Side-chain changes in a minibinder against a Cyclobacteriaceae lipocalin-like protein

The starting design was a 67-residue minibinder that laid two short strands and two helices against a lipocalin-like domain-containing protein from Cyclobacteriaceae.

Target: MNRLPLFILILGLFSCNLDGNETSPSTNISVAELTEDLVQNSGLRVVQFIEDGVDETSDYTGFIFNFSTDGRVTATRNDQVVSGTYRVFRDDGETELAMIFPANSVLNEFTDDWYFRGKTNNRITFEDDDPDDDLDRIVFEY

Starting design: QKDNIINFGGGPLMTKEELISLVENSVEYIKKHPDSEGHKEMFRTIYEEFGDEFDDELKEEAEKVLQ

This is the structural model for those sequences.
Amino acid sequence: MNRLPLFILILGLFSCNLDGNETSPSTNISVAELTEDLVQNSGLRVVQFIEDGVDETSDYTGFIFNFSTDGRVTATRNDQVVSGTYRVFRDDGETELAMIFPANSVLNEFTDDWYFRGKTNNRITFEDDDPDDDLDRIVFEY
Amino acid sequence: QKDNIINFGGGPLMTKEELISLVENSVEYIKKHPDSEGHKEMFRTIYEEFGDEFDDELKEEAEKVLQ
């Protein structure tokens, strides 16, 4: 029977909680869960984009992001379509969203390793892996 | 031949020029962040799927960053 993937995830979460891990909720999201959040919530909007401590959100207002299961991401605004690729990845206890867009596109600044920082019912927050620099942040809303 | 559009497996189409710009951006990113395993693995998949679209110089750079 090939109907047990969700059940296996539930059991794995219970086991991890019993291993004495300290409370660090942002680092507990799995690759599968974050990927599902991105793919299943079609029409993600950028409600905050900060680069080097500067709020640049207005440059990206109106883009709608769609993540596909095959590793492709598209962003559409009016008649603009920008295509890139993404990968959700665990590295050293962190879950991250790697994205790459064409250098000559308006979304070049989204090319980065974006570390998962948290989610709400309708928002997902990512930050850059560079703790020595000013804040870099994306907040998607769905 | 007359179609320079690259089809990303049922997703939105990308022109060859856009694909090459993305690939060049990925190579530059990996050069600056050689410890980014996420970008390296993502780029390796792109190179395996679309490497035939690259010219010889870009293939050489791609193989260097994937070492």
């Amino acid at each position: 029977m090939n109907r047990l993937p969700l059940f296996i995830l539930i059991l794995g979460l219970f086991s991890c909680n019993l291993d004495g891990n300290e409370t660090s909720p942002s680092t507990n999201i799995s690759v599968a869960e974050l990927t599902e959040d991105l793919v299943q919530n079609s029409g993600l909007r950028v409600v905050q984009f900060i680069e080097d401590g500067v709020d640049e959100t207005s440059d990206y207002t109106g883009f709608i992001f769609n993540f596909s299961t095959d590793g492709r991401v598209t962003a559409t605004r009016n008649d603009q379509v920008v295509s890139g690729t993404y990968r959700v990845f665990r590295d050293d206890g962190e879950t991250e969203l790697a994205m790459i867009f064409p250098a000559n596109s308006v979304l070049n600044e989204f090319t980065d390793d974006w570390y998962f920082r948290g989610k709400t019912n309708n928002r997902i927050t990512f930050e850059d892996d560079d703790p020595d620099d000013d804040l870099d942040r994306i907040v998607f809303e769905y | 031949q007359k179609d320079n559009i690259i089809n990303f497996g049922g997703g939105p189409l990308m022109t060859k020029e856009e694909l090459i710009s993305l690939v060049e951006n990925s190579v530059e990113y990996i050069k600056k962040h050689p410890d980014s395993e996420g970008h390296k693995e993502m780029f390796r998949t792109i190179y395996e799927e679309f490497g035939d679209e690259f010219d010889d110089e870009l293939k050489e750079e791609a193989e260097k960053v994937l070492q």

The binder's strands sat by target Arg72, Thr74 and Ser83. Its first helix ran past target Ile100 and the Phe101 to Asn104 loop toward Asp112 and Asp113, while its second crossed the target's sheet, with binder Met42 resting on Thr85 to Arg87 and Ala98 to Ile100. All structures here were computed, and every verdict on binding came from a prediction about the interface, with nothing measured.

1. F8W, Y29H and T45Y together had a strongly unfavorable predicted effect on binding. Binder Trp8 kept the hold on target Arg72 and added Thr85, while Tyr45 only grazed Arg87, as threonine had. In the first helix, the shorter His29 still touched target Asp112 but lost tyrosine's hydrogen bonds to Asp112 and Asp113. That loss was a plausible cause, though three simultaneous changes left it unproven.

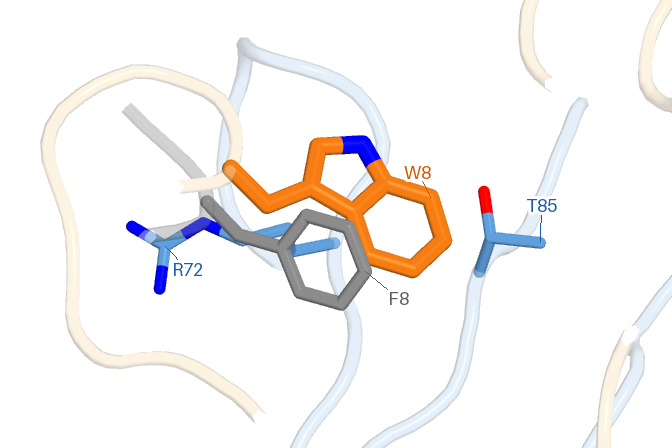
F8W is shown by target Arg72 and Thr85, with the old side chain gray, the new one orange and target residues blue. In every panel, a dashed line is a polar contact in that particular model; the text counts only contacts that most of the models share.

2. Carrying M14I, L22I and S36D, the binder was predicted to attach far less firmly. Binder Ile14 nearly let go of target Ser83. Leu22, in the first helix, had reached target Gly84, Ile100, Phe101 and Pro102, whereas isoleucine met only Pro102. The loop residue Ser36 had hydrogen-bonded to target Asp113, and aspartate put a negative charge beside it instead. Repulsion may have contributed, but no change was isolated.

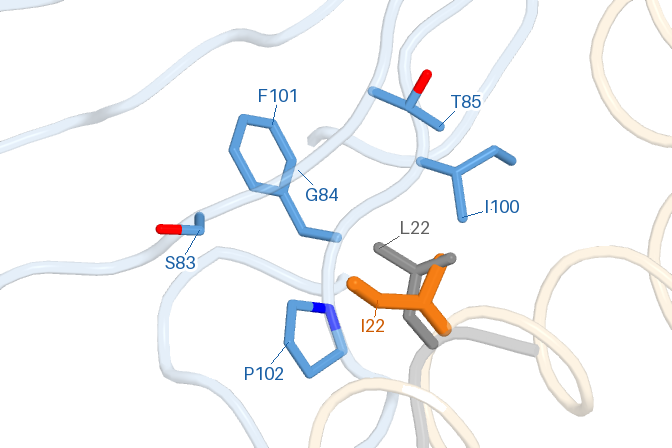
L22I is shown with target Gly84, Ile100, Phe101 and Pro102.

3. The mutant with N25F, Y29R and E49K was modelled as binding much less strongly than the running best. It could not be placed reliably on the target, so its contacts were unknown. Binder Asn25 had hydrogen-bonded to target Asn108, Thr111 and the Phe101 backbone, which a phenylalanine side chain cannot do. Tyr29's ring was gone too, and Glu49, previously without a regular partner, had its charge reversed.

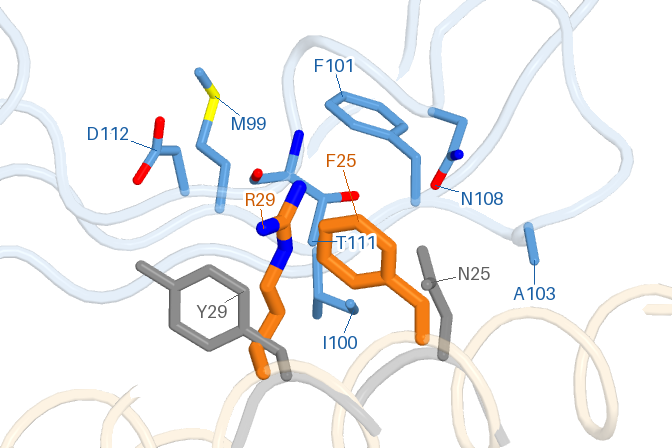
N25F and Y29R are laid onto the earlier design's pose, near target Phe101, Asn108, Thr111 and Asp112.

4. With P12I, the binder gripped the target better in the prediction. In the second strand, proline had touched only target Thr74, while isoleucine spanned Arg72, Thr74 and Ser83. Binder Gly10 also gained a backbone hydrogen bond to target Asp70. Isoleucine suits strands and offers more nonpolar surface, which probably explained the gain. This became the running best.

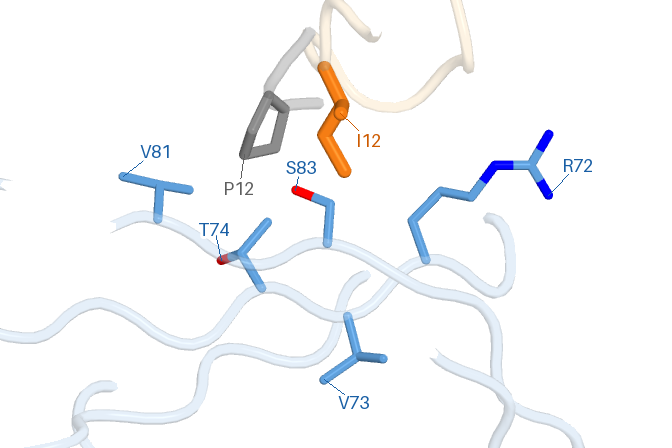
P12I is shown with target Arg72, Thr74 and Ser83.

5. For predicted binding, F8V was harmful. In the first strand, binder Phe8 had lain against target Arg72, Gly84 and Thr85. Valine kept only the backbone hydrogen bond to Arg72, and binder Ile12 lost target Ser83. The smaller side chain covered less of the sheet, although that alone need not have caused the drop.

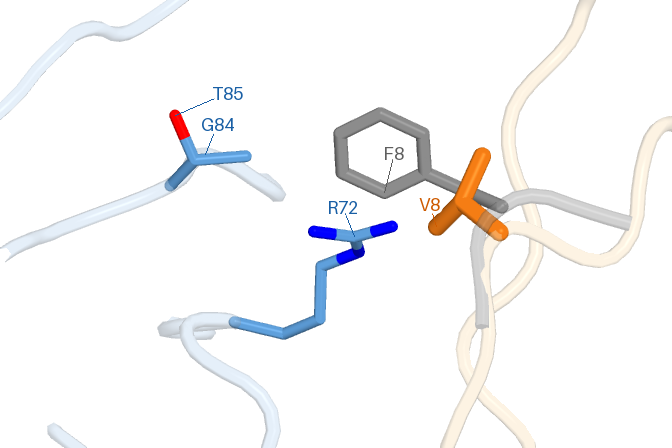
F8V is shown with target Arg72, Gly84 and Thr85.

6. S26V came out neutral for computed binding. Serine and valine both rested against target Ile100 from the first helix. Binder Tyr29 picked up target Ala98 and Ile100, but hydrogen bonds from binder Gly10 to Asp70 and from Asn25 to Thr111 disappeared. Gains and losses may have cancelled, and the running best kept serine.

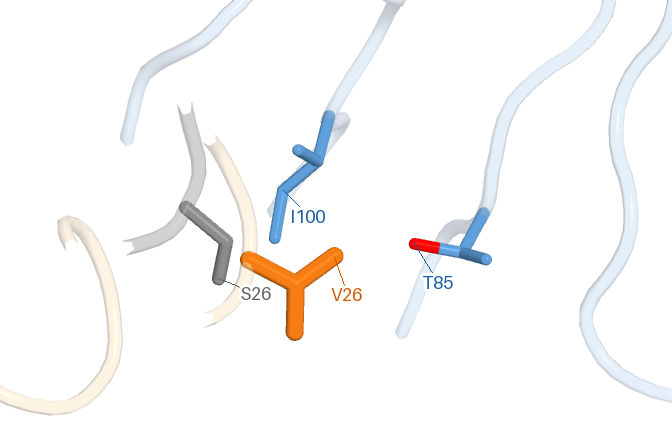
S26V is shown with target Thr85 and Ile100.

7. Carrying S26L, the binder was expected to attach less firmly. Leucine met the same target Ile100, while binder Phe8, Met14 and Ser21 lost touch with target Gly84, Ser83 and Pro102, respectively. Despite some gains elsewhere, this suggested that a long side chain here disturbed the fit of the surrounding interface.

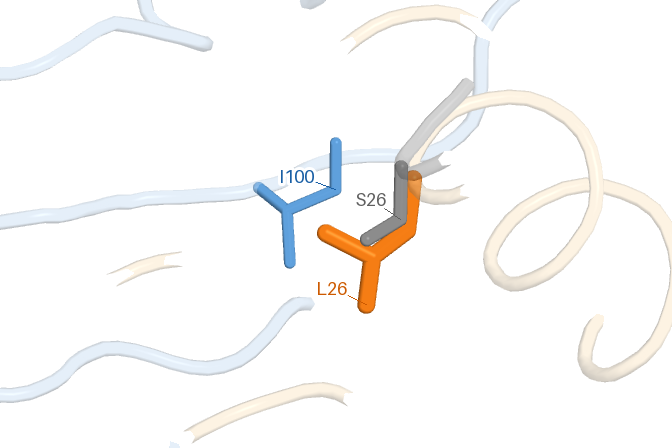
S26L is shown beside target Ile100.

8. The F8D mutant was predicted to bind about as strongly as the running best, and was not kept. Aspartate gave up all of Phe8's regular contacts, the binder settled in a different position, and its Ile12 left target Arg72 and Ser83. The contacts did not explain why this was tolerated when valine was not, so the ring could not be called essential.

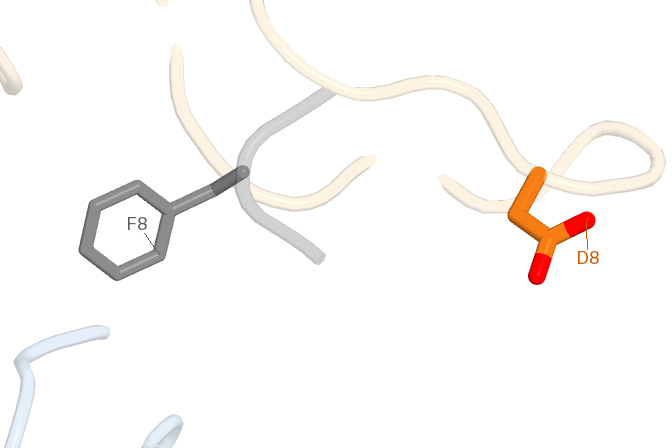
F8D is shown with the old binder laid onto the new pose and no target residue near enough to draw.

9. With F8G, N25S and S36N, the modelled grip was far worse. Binder Gly8 lost the target, and Asn36 traded serine's hydrogen bond to Asp113 for contact with Phe89. Ser25 bonded to the target's Ala103 backbone in place of asparagine's partners Phe101, Asn108 and Thr111. The whole binder had also moved, so no single change could be blamed.

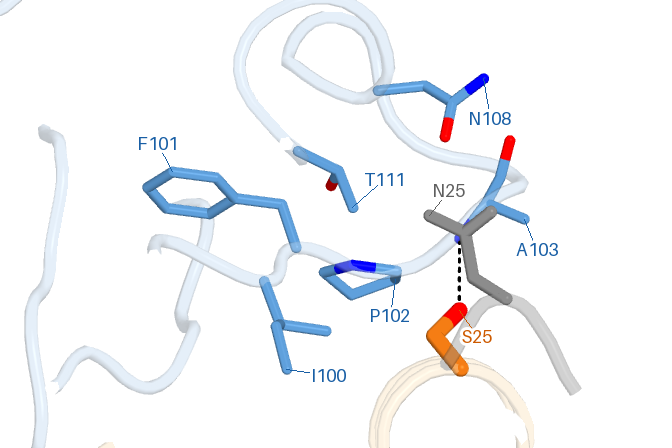
N25S is shown with target Phe101, Ala103, Asn108 and Thr111.

10. For predicted binding, S26G was beneficial. Glycine only brushed target Ile100, where serine had leaned on it, and no new contact appeared to explain the gain. Given the leucine result, one reasonable inference was that the first helix had little room above Ile100. Gly26 joined Ile12 in the running best.

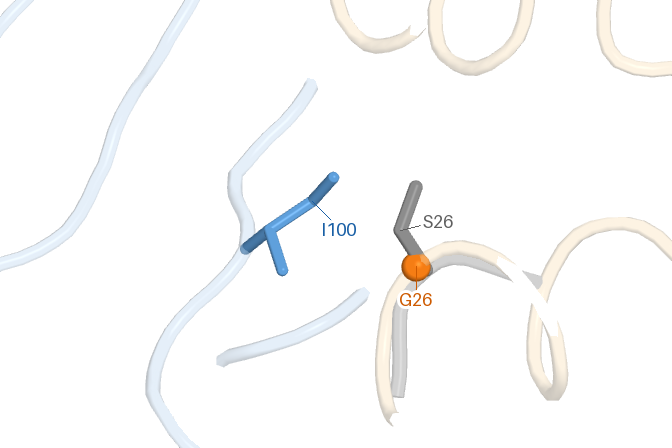
S26G is shown beside target Ile100.

11. G26A had an essentially neutral effect on computed binding. The methyl group restored contact with target Ile100, while binder Ile46 lost Thr85. A very small side chain apparently fitted about as well as none, and glycine stayed.

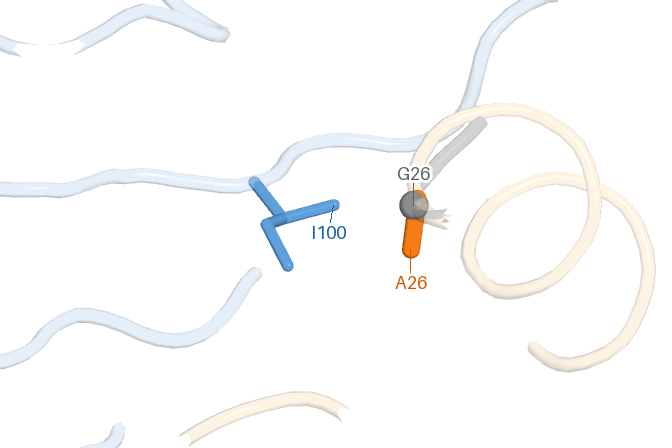
G26A is shown beside target Ile100.

12. Carrying F50N, the binder was predicted to hold on less firmly. Phe50, in the second helix, had only skimmed target Arg72, and asparagine had no lasting partner. Among other rearrangements, binder Gly10 lost target Asp70 and Ile12 lost Ser83. The ring may therefore have helped by supporting the binder's own strands.

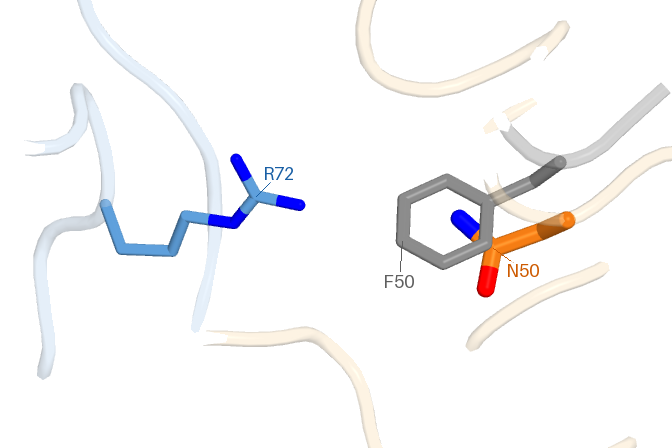
F50N is shown near target Arg72.

13. The mutant with L22I, H33K and G38V bound far less strongly than the running best in the model. Binder Ile22 again kept only target Pro102, while Val38 in the second helix turned glancing contacts with Phe89 and Ala98 into full ones. Neither histidine nor lysine at loop position 33 engaged the target consistently. Binder Met14 lost target Ser83 and Tyr29 lost a hydrogen bond to Asp113, but the contacts singled out no cause.

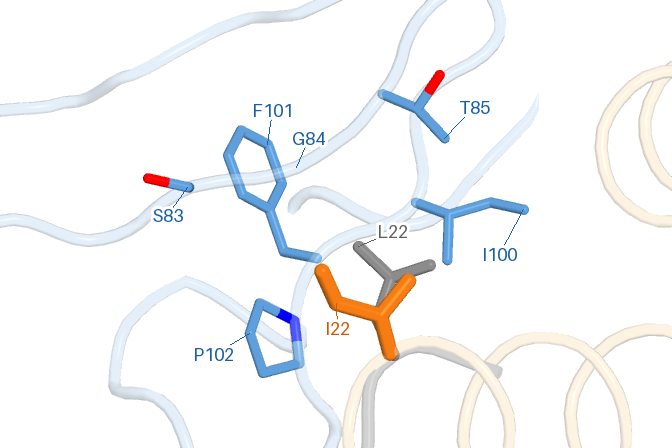
L22I is shown with target Gly84, Ile100, Phe101 and Pro102.

14. With E41I, the predicted grip was about the same. Both side chains lay against target Arg87 from the second helix, so the glutamate's charge seemed to add little there. The change was not carried forward.

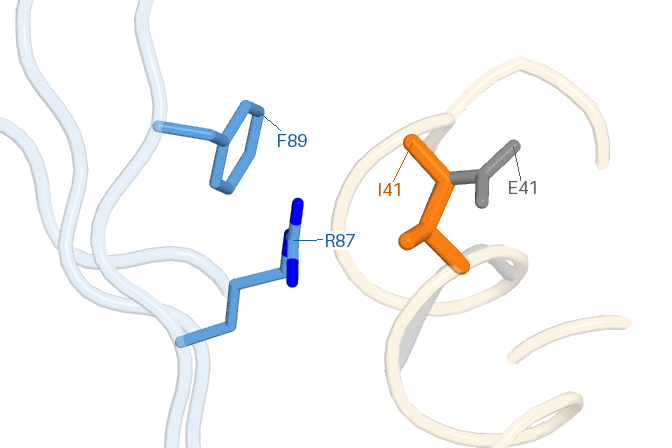
E41I is shown with target Arg87 and Phe89.

15. For predicted binding, L22I, N25S and G38V together were beneficial. Binder Ser25 kept asparagine's hydrogen bonds to target Asn108, Thr111 and the Phe101 backbone, and added contact with Pro102. Val38 covered target Arg87, Phe89 and Ala98. Ile22 again reached only Pro102, and Tyr29 lost its bonds to Asp113, so neither loss ruled out an improvement. This differed from mutant 13 only in having Ser25 and retaining His33. Since N25S had also appeared in the poor mutant 9, the credit went to the combination, which became the running best.

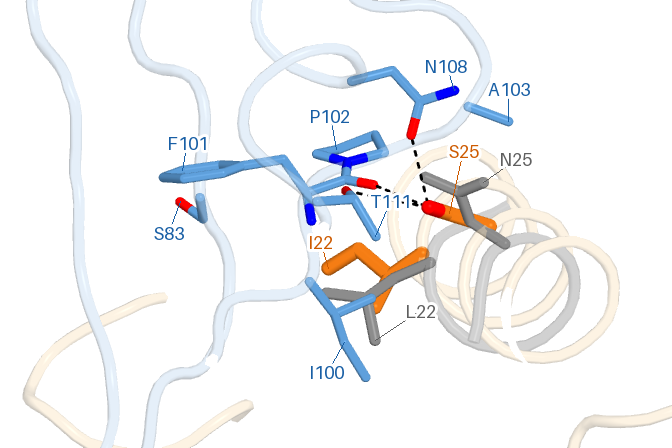
N25S and L22I are shown with target Ile100, Phe101, Pro102, Ala103, Asn108 and Thr111.

16. S21I was strongly unfavorable for computed binding. In the first helix, binder Ser21 had hydrogen-bonded to the backbone of target Ala103 and Asn104 and to the Asn104 side chain. Isoleucine kept only the contact with Pro102, and binder Ser25 lost its bonds to Phe101, Asn108 and Thr111. This single change suggested that a small hydroxyl side chain anchored the helix to the loop and held Ser25 in position.

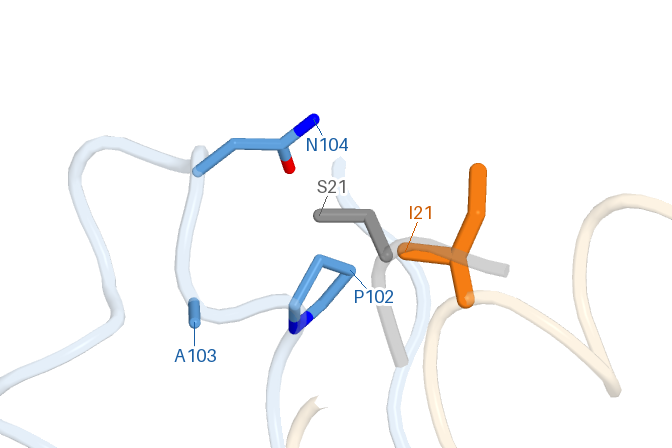
S21I is shown with target Pro102, Ala103 and Asn104.

17. Carrying I30L, H39M and F50H, the binder was expected to attach less firmly. Binder positions 30 and 50 ended up with no regular target partner. In the second helix, Met39 kept target Ala98 and Ile100 but lost histidine's hydrogen bonds to Asp113 and the Met99 and Asp112 backbone. Those bonds were a likely factor, though replacing Phe50 had already lowered predicted binding by itself.

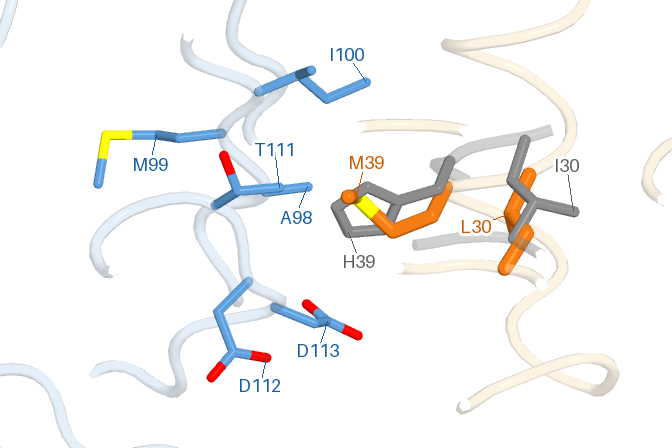
H39M and I30L are shown with target Ala98, Met99, Ile100, Asp112 and Asp113.

18. The D55S mutant was modelled as binding about as strongly as the running best. This binder loop position had no consistent contact with the target before or after, which fitted the indifference to losing its charge. Aspartate stayed.

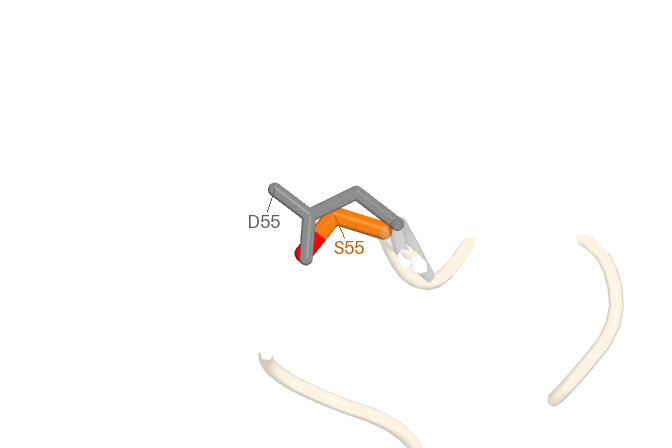
D55S is shown with no target residue near enough to draw.

19. With E60R, the binder again gripped about the same in the prediction. The charge reversal lay in its third helix, where neither side chain engaged the target, and it was not kept.

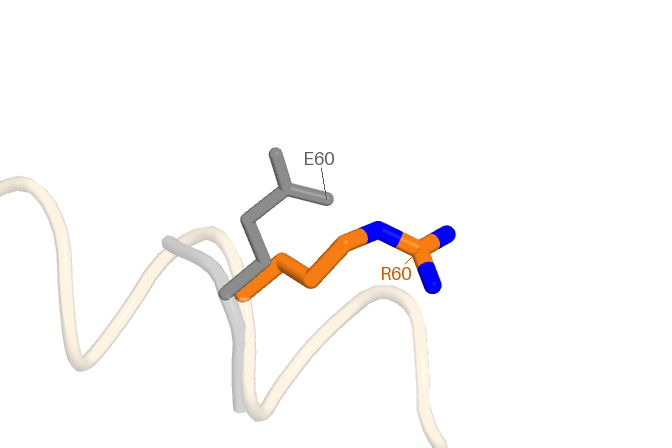
E60R is shown with no target residue close enough to include.

The overall best was mutant 15, carrying P12I, L22I, N25S, S26G and G38V. Its interface was modelled with confidence, and it was predicted to bind far better than the start.

Final design: QKDNIINFGGGILMTKEELISIVESGVEYIKKHPDSEVHKEMFRTIYEEFGDEFDDELKEEAEKVLQ

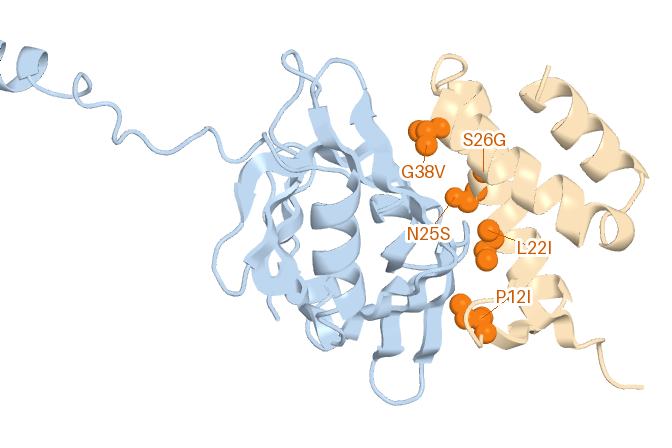
The whole final complex is shown with the target pale blue, the binder pale orange and side chains that differ from the start as orange spheres.

Against the target's Phe101 to Asn104 loop and nearby Asn108 and Thr111, the predictions favored small hydrogen-bonding side chains: serine at binder position 21, and serine or asparagine at 25, depending on the accompanying changes. Above target Ile100 they favored glycine or alanine at 26. Near Asp112 and Asp113, the best designs kept Tyr29 and His39, both rings able to hydrogen-bond, though neither was changed alone.

On the target's sheet, the predictions favored isoleucine at binder position 12, across Arg72, Thr74 and Ser83. The final design also used nonpolar Val38 over Arg87, Phe89 and Ala98, the never-changed Met42 in the middle, and a salt bridge from Glu49 to target Arg72. Phe50 seemed worth keeping despite its minimal contact, while Phe8 and Ile22 gave mixed evidence.

The predictions argued against isoleucine at binder position 21, leucine at 26, valine at 8 and asparagine at 50. Less certainly, they discouraged a bulky ring at 25 and an acidic residue facing target Asp113. The changes tried at 41, 55 and 60 made little predicted difference.